Researcher: The starting design is a 66-residue minibinder against a HIT domain-containing protein from Sphingomonas.

Target: MMPPFQGGRAIMWTMALALQAAVTVPRCPLDAPYDPRNPFAQILAGKAPASIVAETPDMIALVPIAWERPGHVLVIPRRAVRNLDDMTATEMADALLLARRIAAAQRRAFGNTGYVIQQNNGGGAQHVCHVHFHVIPNTPVEKVEHATPAQMEGMRARIVAALDASGD

Starting binder: SIEEEFEALFKDFQEKFQKYRDAIEKVKKTKKGKKGDKEIEKIKDAYYYLFSDYVDRYSELFEKAN

Predicted complex (target, then binder):
Amino acid sequence: MMPPFQGGRAIMWTMALALQAAVTVPRCPLDAPYDPRNPFAQILAGKAPASIVAETPDMIALVPIAWERPGHVLVIPRRAVRNLDDMTATEMADALLLARRIAAAQRRAFGNTGYVIQQNNGGGAQHVCHVHFHVIPNTPVEKVEHATPAQMEGMRARIVAALDASGD
Amino acid sequence: SIEEEFEALFKDFQEKFQKYRDAIEKVKKTKKGKKGDKEIEKIKDAYYYLFSDYVDRYSELFEKAN
């Protein structure tokens, strides 16, 4: 199976079906060992940059490095937890309580009328094998695929200011 | 092997990230005021790009492994 090339000197993989053989859907097998090389583990270890908007004893909330909707925040446990099956009841509660606080701050900052909390588990759905809750306000789509430090800091400061205004 | 690729990618990232951290600390000790601040901003731009690139490449290897 000969891989196809796309425009210029950009290298790309294979035809549609051969692409499936050469490029598989990202998976986090539910029972695979935790891999501390993942990006969230590196953030938590202080070995990667992070734009933190809030912290609790067992959770942090941070601005992602990419988004489709401005105001998007991630809530992650500090403990090396692969997926929801490995979270404690206390951690699940703490994650959703923090996510709810973030959503309220998003409404103050952006005026959005709704939000989604999404948490993915396992093959075909989860792409980074550390539990993360997306808190996504229904702001208009303004896609950023690789946020600059200035974009991330601007978003962080706006959300932090909204959190401070609530007194929470 | 795919595991060797993960390890090589990870080691390369850690080495480069540490070099940027060390460079920031050196500037903090040797350059004060706006000149130092601007240099730190340039280094931060570079190491945020390094991390974004790591996330992309880690994801590519992960897709390859599955």

How does it sit?

Modeller: Every structure and change in binding here is computed, not measured. The binder lays two helices against the target. Helix 1 runs past target Arg37, Gln42 and the Gly46–Pro49 loop. Helix 2 covers target Pro39, Ile43, Pro49 and Ile65, reaching Pro149 at one end and Arg27 at the other.

Researcher: Binder Glu7, in helix 1, forms a salt bridge with target Arg37. Does the Glu7Ile variant retain less predicted affinity than the starting design?

Modeller: Yes, far less, and no reliable pose emerges. Isoleucine cannot pair with arginine's charge, which probably explains the loss. Glu7 stays.

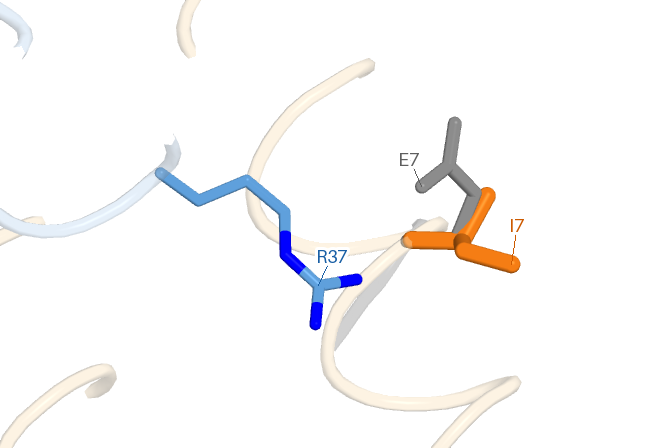
Glu7Ile laid onto the parent's pose, with the old side chain gray, the new one orange and target Arg37 blue. Dashes in these pictures mark polar contacts in a single prediction; the discussion ignores those that don't recur across predictions.

Researcher: Binder Phe62, late in helix 2, rests against target Pro26, Arg27, Cys28 and Cys129. Tighter or looser after Phe62Gln?

Modeller: Tighter, by prediction, so this becomes the parent for further swaps. Gln62 keeps only target Arg27, and binder Phe51 loses target Ile65. The contacts don't explain the gain, though a polar side chain may suit this edge.

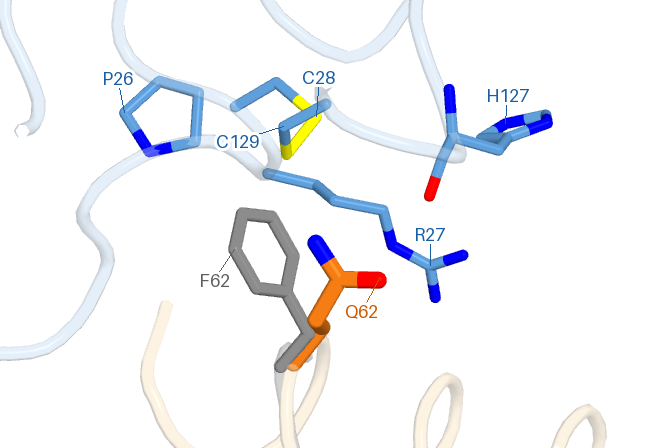
Phe62Gln beside target Pro26, Arg27, Cys28, His127 and Cys129.

Researcher: In this parent, Asp56 on helix 2 hydrogen-bonds to target His146. Is Asp56Val neutral for binding?

Modeller: Yes, it is predicted to be about neutral. Valine finds no steady partner and binder Gln14 loses its contacts, but new hydrogen bonds from binder Tyr47 and Tyr48 to the target backbone may compensate. The parent keeps Asp56.

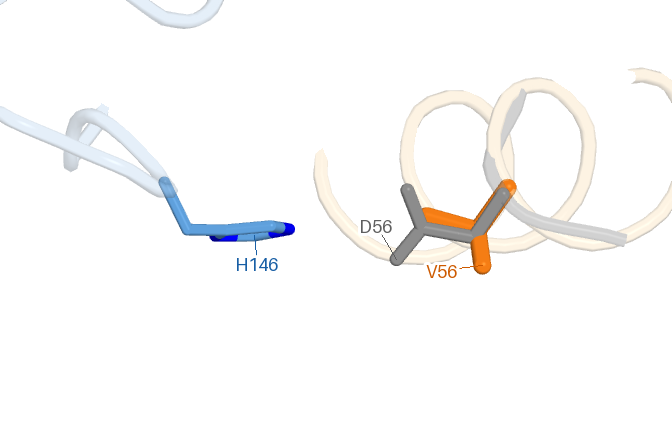
Asp56Val beside target His146.

Researcher: Binder Gln14, in helix 1, hydrogen-bonds to target Gln42 and touches Lys47, while binder Tyr49, in helix 2, meets target Pro149. True or false: Gln14Tyr/Tyr49Val no longer binds as well as the parent.

Modeller: True, modelled binding is far weaker, and neither swap is kept. Tyr14 retains target Lys47 without the hydrogen bond, and Val49 has no lasting contact. Uncovering target Pro149 may matter, but the two effects can't be separated.

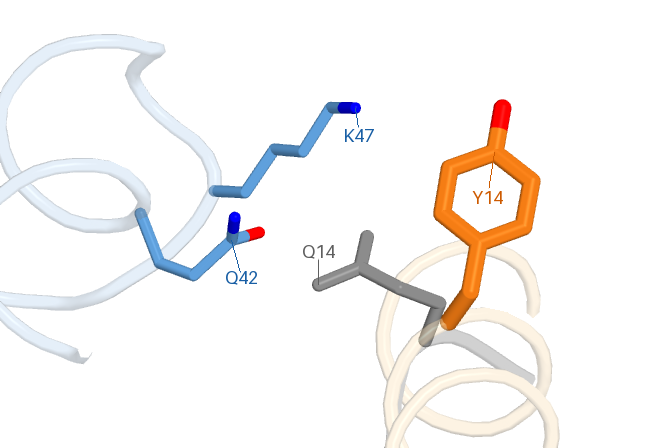
Gln14Tyr beside target Gln42 and Lys47.

Researcher: Binder Phe17, in helix 1, touches target Lys47 and Ala48. Binder Phe51, in helix 2, nestles against target Pro39, Ile43, Ala48 and Pro49. Does Phe17Trp/Phe51Leu compromise recognition?

Modeller: Yes, severely in the prediction, leaving no dependable pose. Leucine may underfill that nonpolar patch, or tryptophan may crowd the loop.

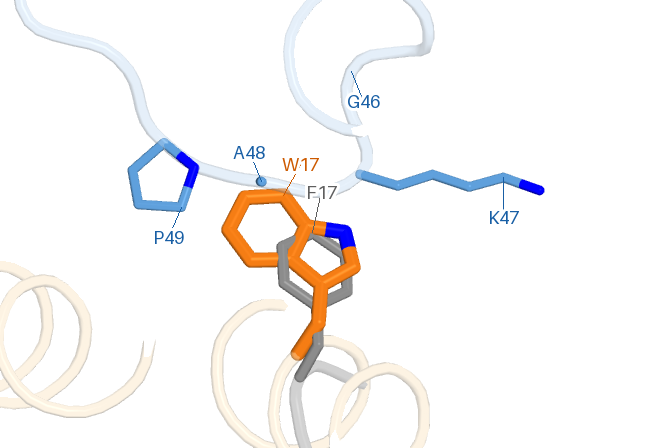
Phe17Trp beside target Gly46, Lys47, Ala48 and Pro49.

Researcher: Is Phe17Asp alone, replacing that ring beside target Lys47 and Ala48, expected to keep, gain or lose binding?

Modeller: Likely to lose it. Asp17 touches only target Lys47, the pose shifts, and binder Gln14 and Gln62 lose contacts while others form. Despite the nearby lysine, aspartate may be costly to shield from water, and it favors helices poorly.

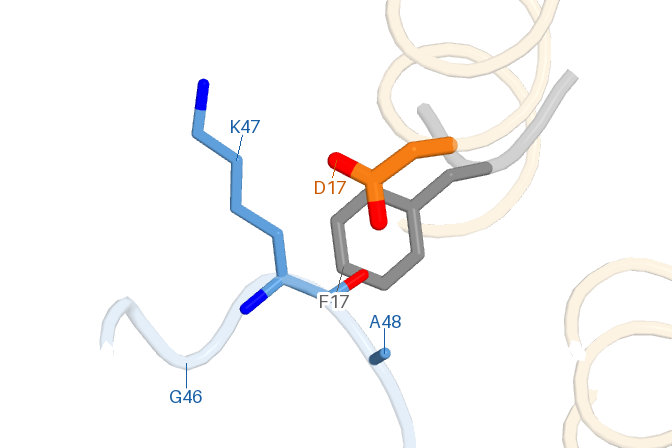
Phe17Asp beside target Gly46, Lys47 and Ala48.

Researcher: Phe17Tyr/Tyr58Thr changes the same phenylalanine plus binder Tyr58, in helix 2, which hydrogen-bonds to target Asp35 and lies across Arg37, Asn38 and Pro39. Does it retain less affinity than the parent?

Modeller: Yes, far less is predicted, and the binder can't be placed with confidence. Threonine is probably too short to replace Tyr58, although Tyr17 could contribute.

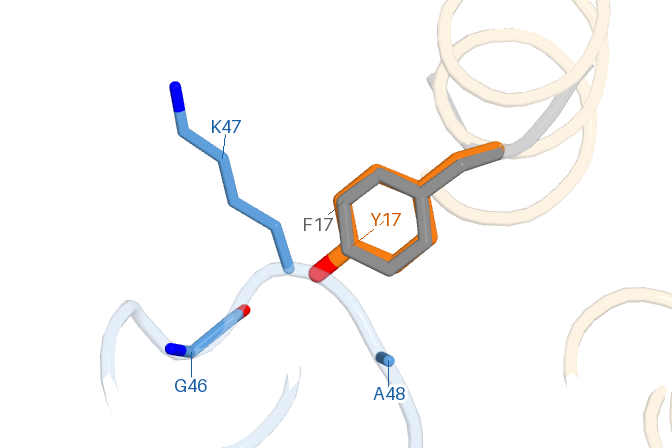
Phe17Tyr laid onto the parent's pose beside target Gly46, Lys47 and Ala48.

Researcher: Back to binder Phe51, on the patch around target Ile43. Tighter or looser after Phe51Pro?

Modeller: Much looser, as computed, with no trustworthy pose. Proline removes the ring and probably distorts helix 2 as well.

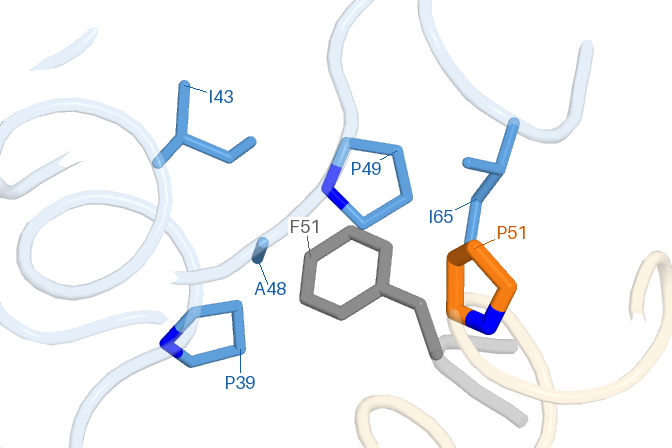
Phe51Pro beside target Pro39, Ile43, Ala48, Pro49 and Ile65.

Researcher: The parent still carries only Phe62Gln. Is Gln14Leu, replacing the glutamine that contacts target Gln42 and Lys47, a neutral change?

Modeller: No, it's predicted to be beneficial and is carried forward. Leucine only grazes those residues, but the pose shifts. Binder Phe13 meets target Gln42, binder Tyr48 reaches target Ile65, and binder Tyr47 hydrogen-bonds to target Lys47's backbone. The gain may come from that reseating, or from leucine's preference for helices.

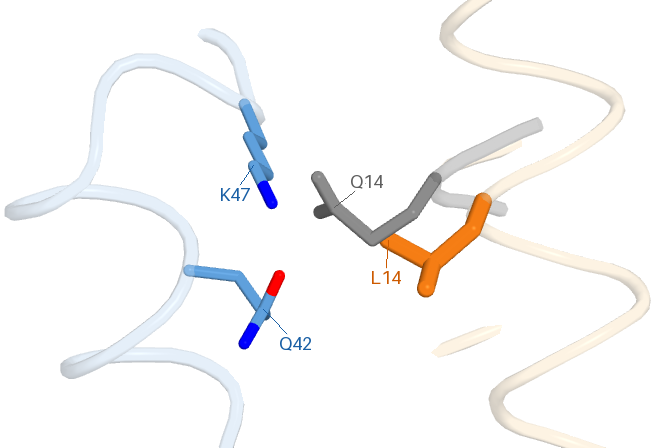
Gln14Leu beside target Gln42 and Lys47.

Researcher: Tyr49Phe/Phe51Leu alters the rings against target Pro149 and the Ile43 patch. True or false: it binds less well than the new parent.

Modeller: True, far less well by prediction, with no convincing pose. Both variants containing Leu51 fare badly, which casts suspicion on it, though neither isolates it.

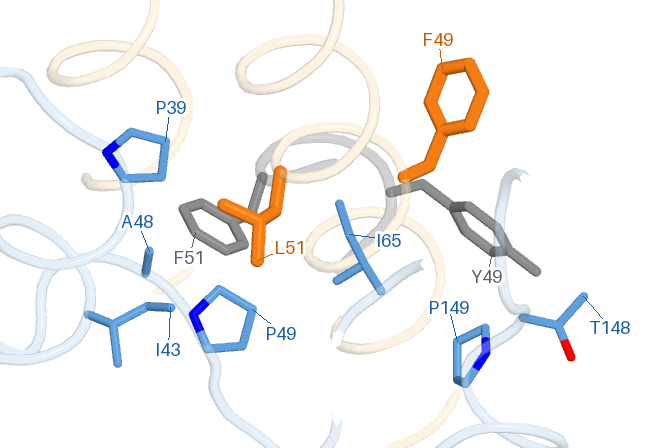
Tyr49Phe/Phe51Leu beside target Pro39, Ile43, Ala48, Pro49, Ile65, Thr148 and Pro149.

Researcher: Binder Phe10, in helix 1, leans on target Arg37 and Gln42. Binder Tyr48, in helix 2, touches target Pro49, Ile65, Ala147 through Pro149 and Met152, and hydrogen-bonds to Ala147's backbone. Does Phe10Glu/Tyr48Met compromise recognition?

Modeller: Yes, predicted recognition falls sharply and the placement becomes uncertain. Losing either ring could be responsible, and methionine also lacks tyrosine's hydroxyl.

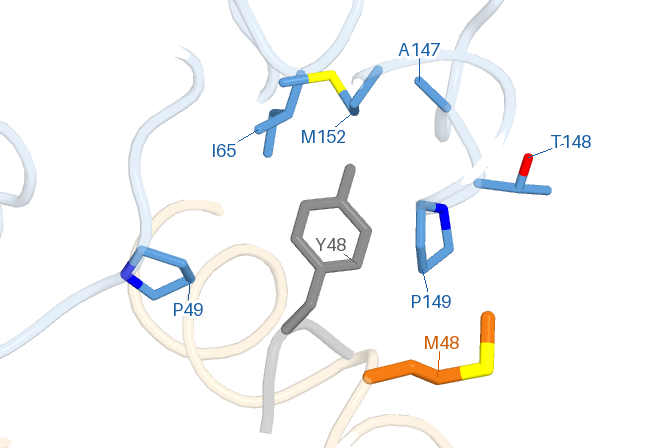
Tyr48Met laid onto the parent's pose beside target Pro49, Ile65, Ala147, Thr148, Pro149 and Met152.

Researcher: Binder Ser52, in helix 2, just brushes target Ile65 and His146. Should we expect Ser52Phe to keep, gain or lose binding?

Modeller: Likely to lose it. The ring does settle against both residues, but binder Tyr48 loses target Thr148. Added bulk may disturb the neighboring packing.

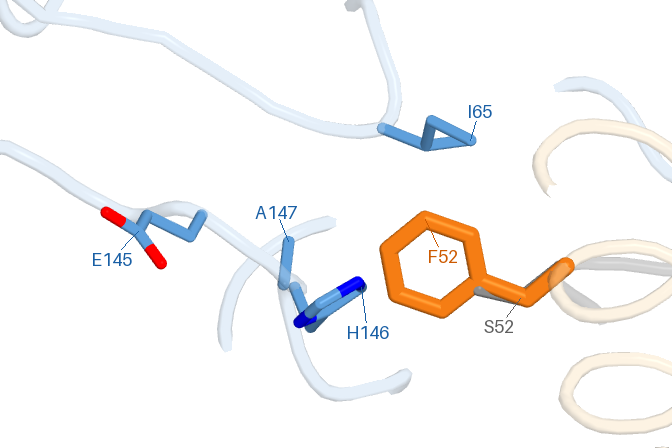
Ser52Phe beside target Ile65, Glu145, His146 and Ala147.

Researcher: In helix 1, binder Phe6 rests on target Arg37, and binder Phe17 now touches only target Lys47. Does Phe6Tyr/Phe17Ala retain less affinity than the parent?

Modeller: No, it is predicted to hold more, and both swaps are kept. Tyr6 stays on target Arg37, while Ala17 scarcely reaches Lys47. Binder Arg21 now lies against that lysine and hydrogen-bonds to its backbone. Binder Phe13 gains target Ala48, though binder Tyr48 loses target Pro49. Alanine may let its neighbors approach the loop, but neither swap can take the credit alone.

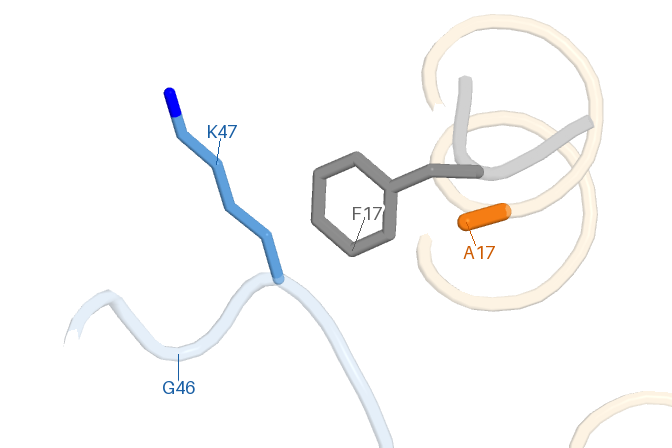
Phe17Ala beside target Gly46 and Lys47.

Researcher: Binder Phe51 still covers target Pro39, Ile43, Ala48 and Pro49. Tighter or looser after Phe51Arg?

Modeller: Far looser in the prediction, without a credible pose. Burying a charge among those nonpolar residues is probably too costly.

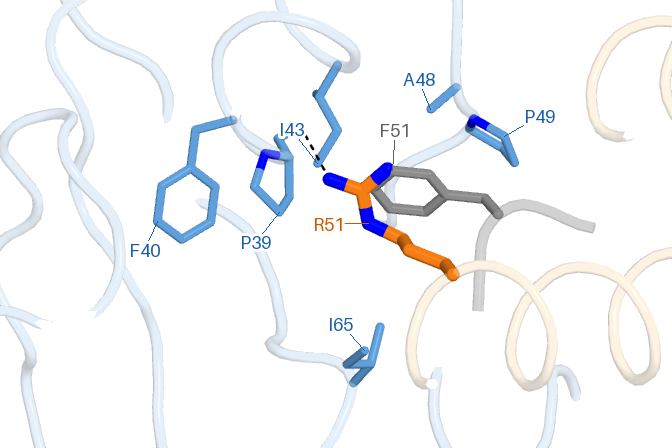
Phe51Arg beside target Pro39, Phe40, Ile43, Ala48, Pro49 and Ile65.

Researcher: Binder Tyr47, in helix 2, hydrogen-bonds to the backbone of target Lys47 and Ala48 and lies against Ala48 and Pro49. Is Tyr47Met neutral?

Modeller: No, it's predicted to be strongly detrimental. Methionine merely skims target Pro49, binder Tyr58 loses its bond to target Asp35, and binder Arg21 sits near the like charge of target Lys47. The tyrosine's ring and hydroxyl probably anchor the binder on this loop.

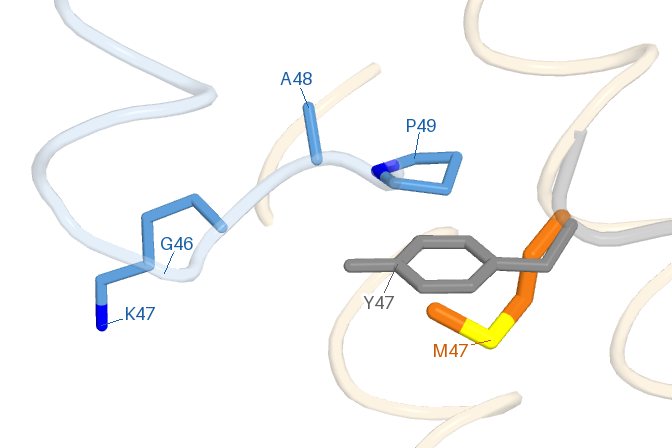
Tyr47Met beside target Gly46, Lys47, Ala48 and Pro49.

Researcher: Binder Tyr54, in helix 2, hydrogen-bonds to target Arg37's backbone. True or false: Tyr54Asn no longer binds as well as the parent.

Modeller: True, computed binding is much poorer, and no pose is well supported. Asparagine can form hydrogen bonds but probably can't reach that far.

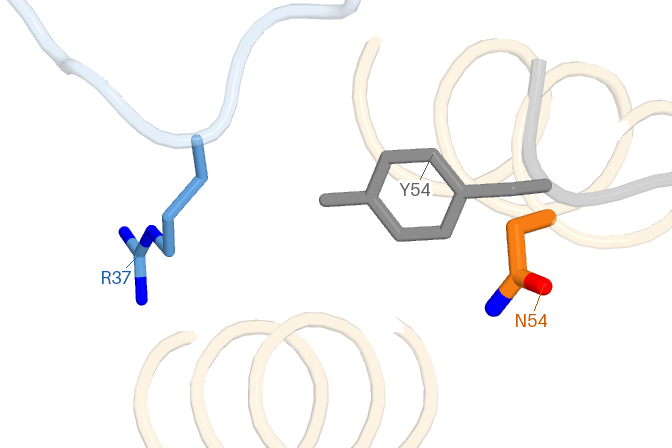
Tyr54Asn laid onto the parent's pose beside target Arg37.

Researcher: Does Phe51Val, replacing the ring on the target's Ile43 patch, compromise recognition?

Modeller: Yes, a large loss is predicted, with the pose left in doubt. Valine is nonpolar but likely too small, and its branching suits helices poorly.

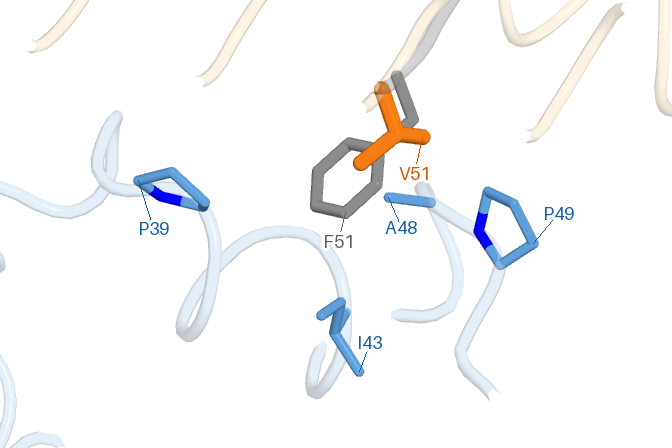
Phe51Val beside target Pro39, Ile43, Ala48 and Pro49.

Researcher: Which design is best overall?

Modeller: Phe6Tyr/Gln14Leu/Phe17Ala/Phe62Gln, which has a confidently modelled interface and is predicted to bind far better than the start.

Final binder: SIEEEYEALFKDFLEKAQKYRDAIEKVKKTKKGKKGDKEIEKIKDAYYYLFSDYVDRYSELQEKAN

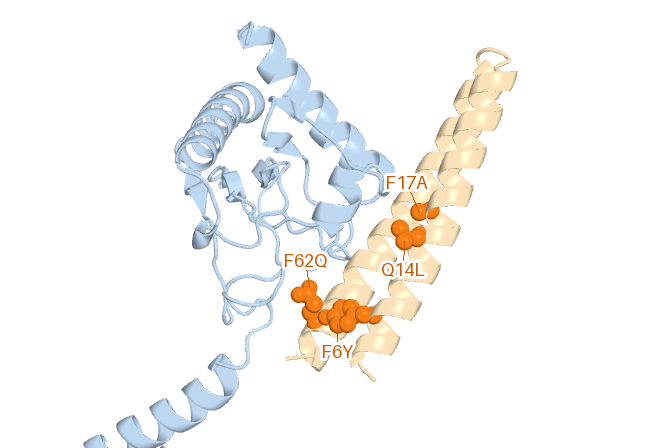
The final complex, with the target pale blue, the binder pale orange and side chains that differ from the start as orange spheres.

Researcher: What does this target want from a binder?

Modeller: The predictions favor an aromatic face on helix 2, with Phe51 on the nonpolar patch and Tyr47 and Tyr54 reaching the target's loop backbones. They also favor an acidic side chain at binder position 7, opposite target Arg37. Binder Phe10, Tyr48, Tyr49 and Tyr58 look worth keeping, though that evidence comes from paired swaps.

Around this core, they favor leucine at binder position 14, polar glutamine at 62, and alanine at 17 together with tyrosine at 6, while 56 tolerates valine. They argue against aspartate at 17, a bulky ring at 52, giving up the tyrosines at 47 and 54, and smaller, charged or helix-breaking residues at 51.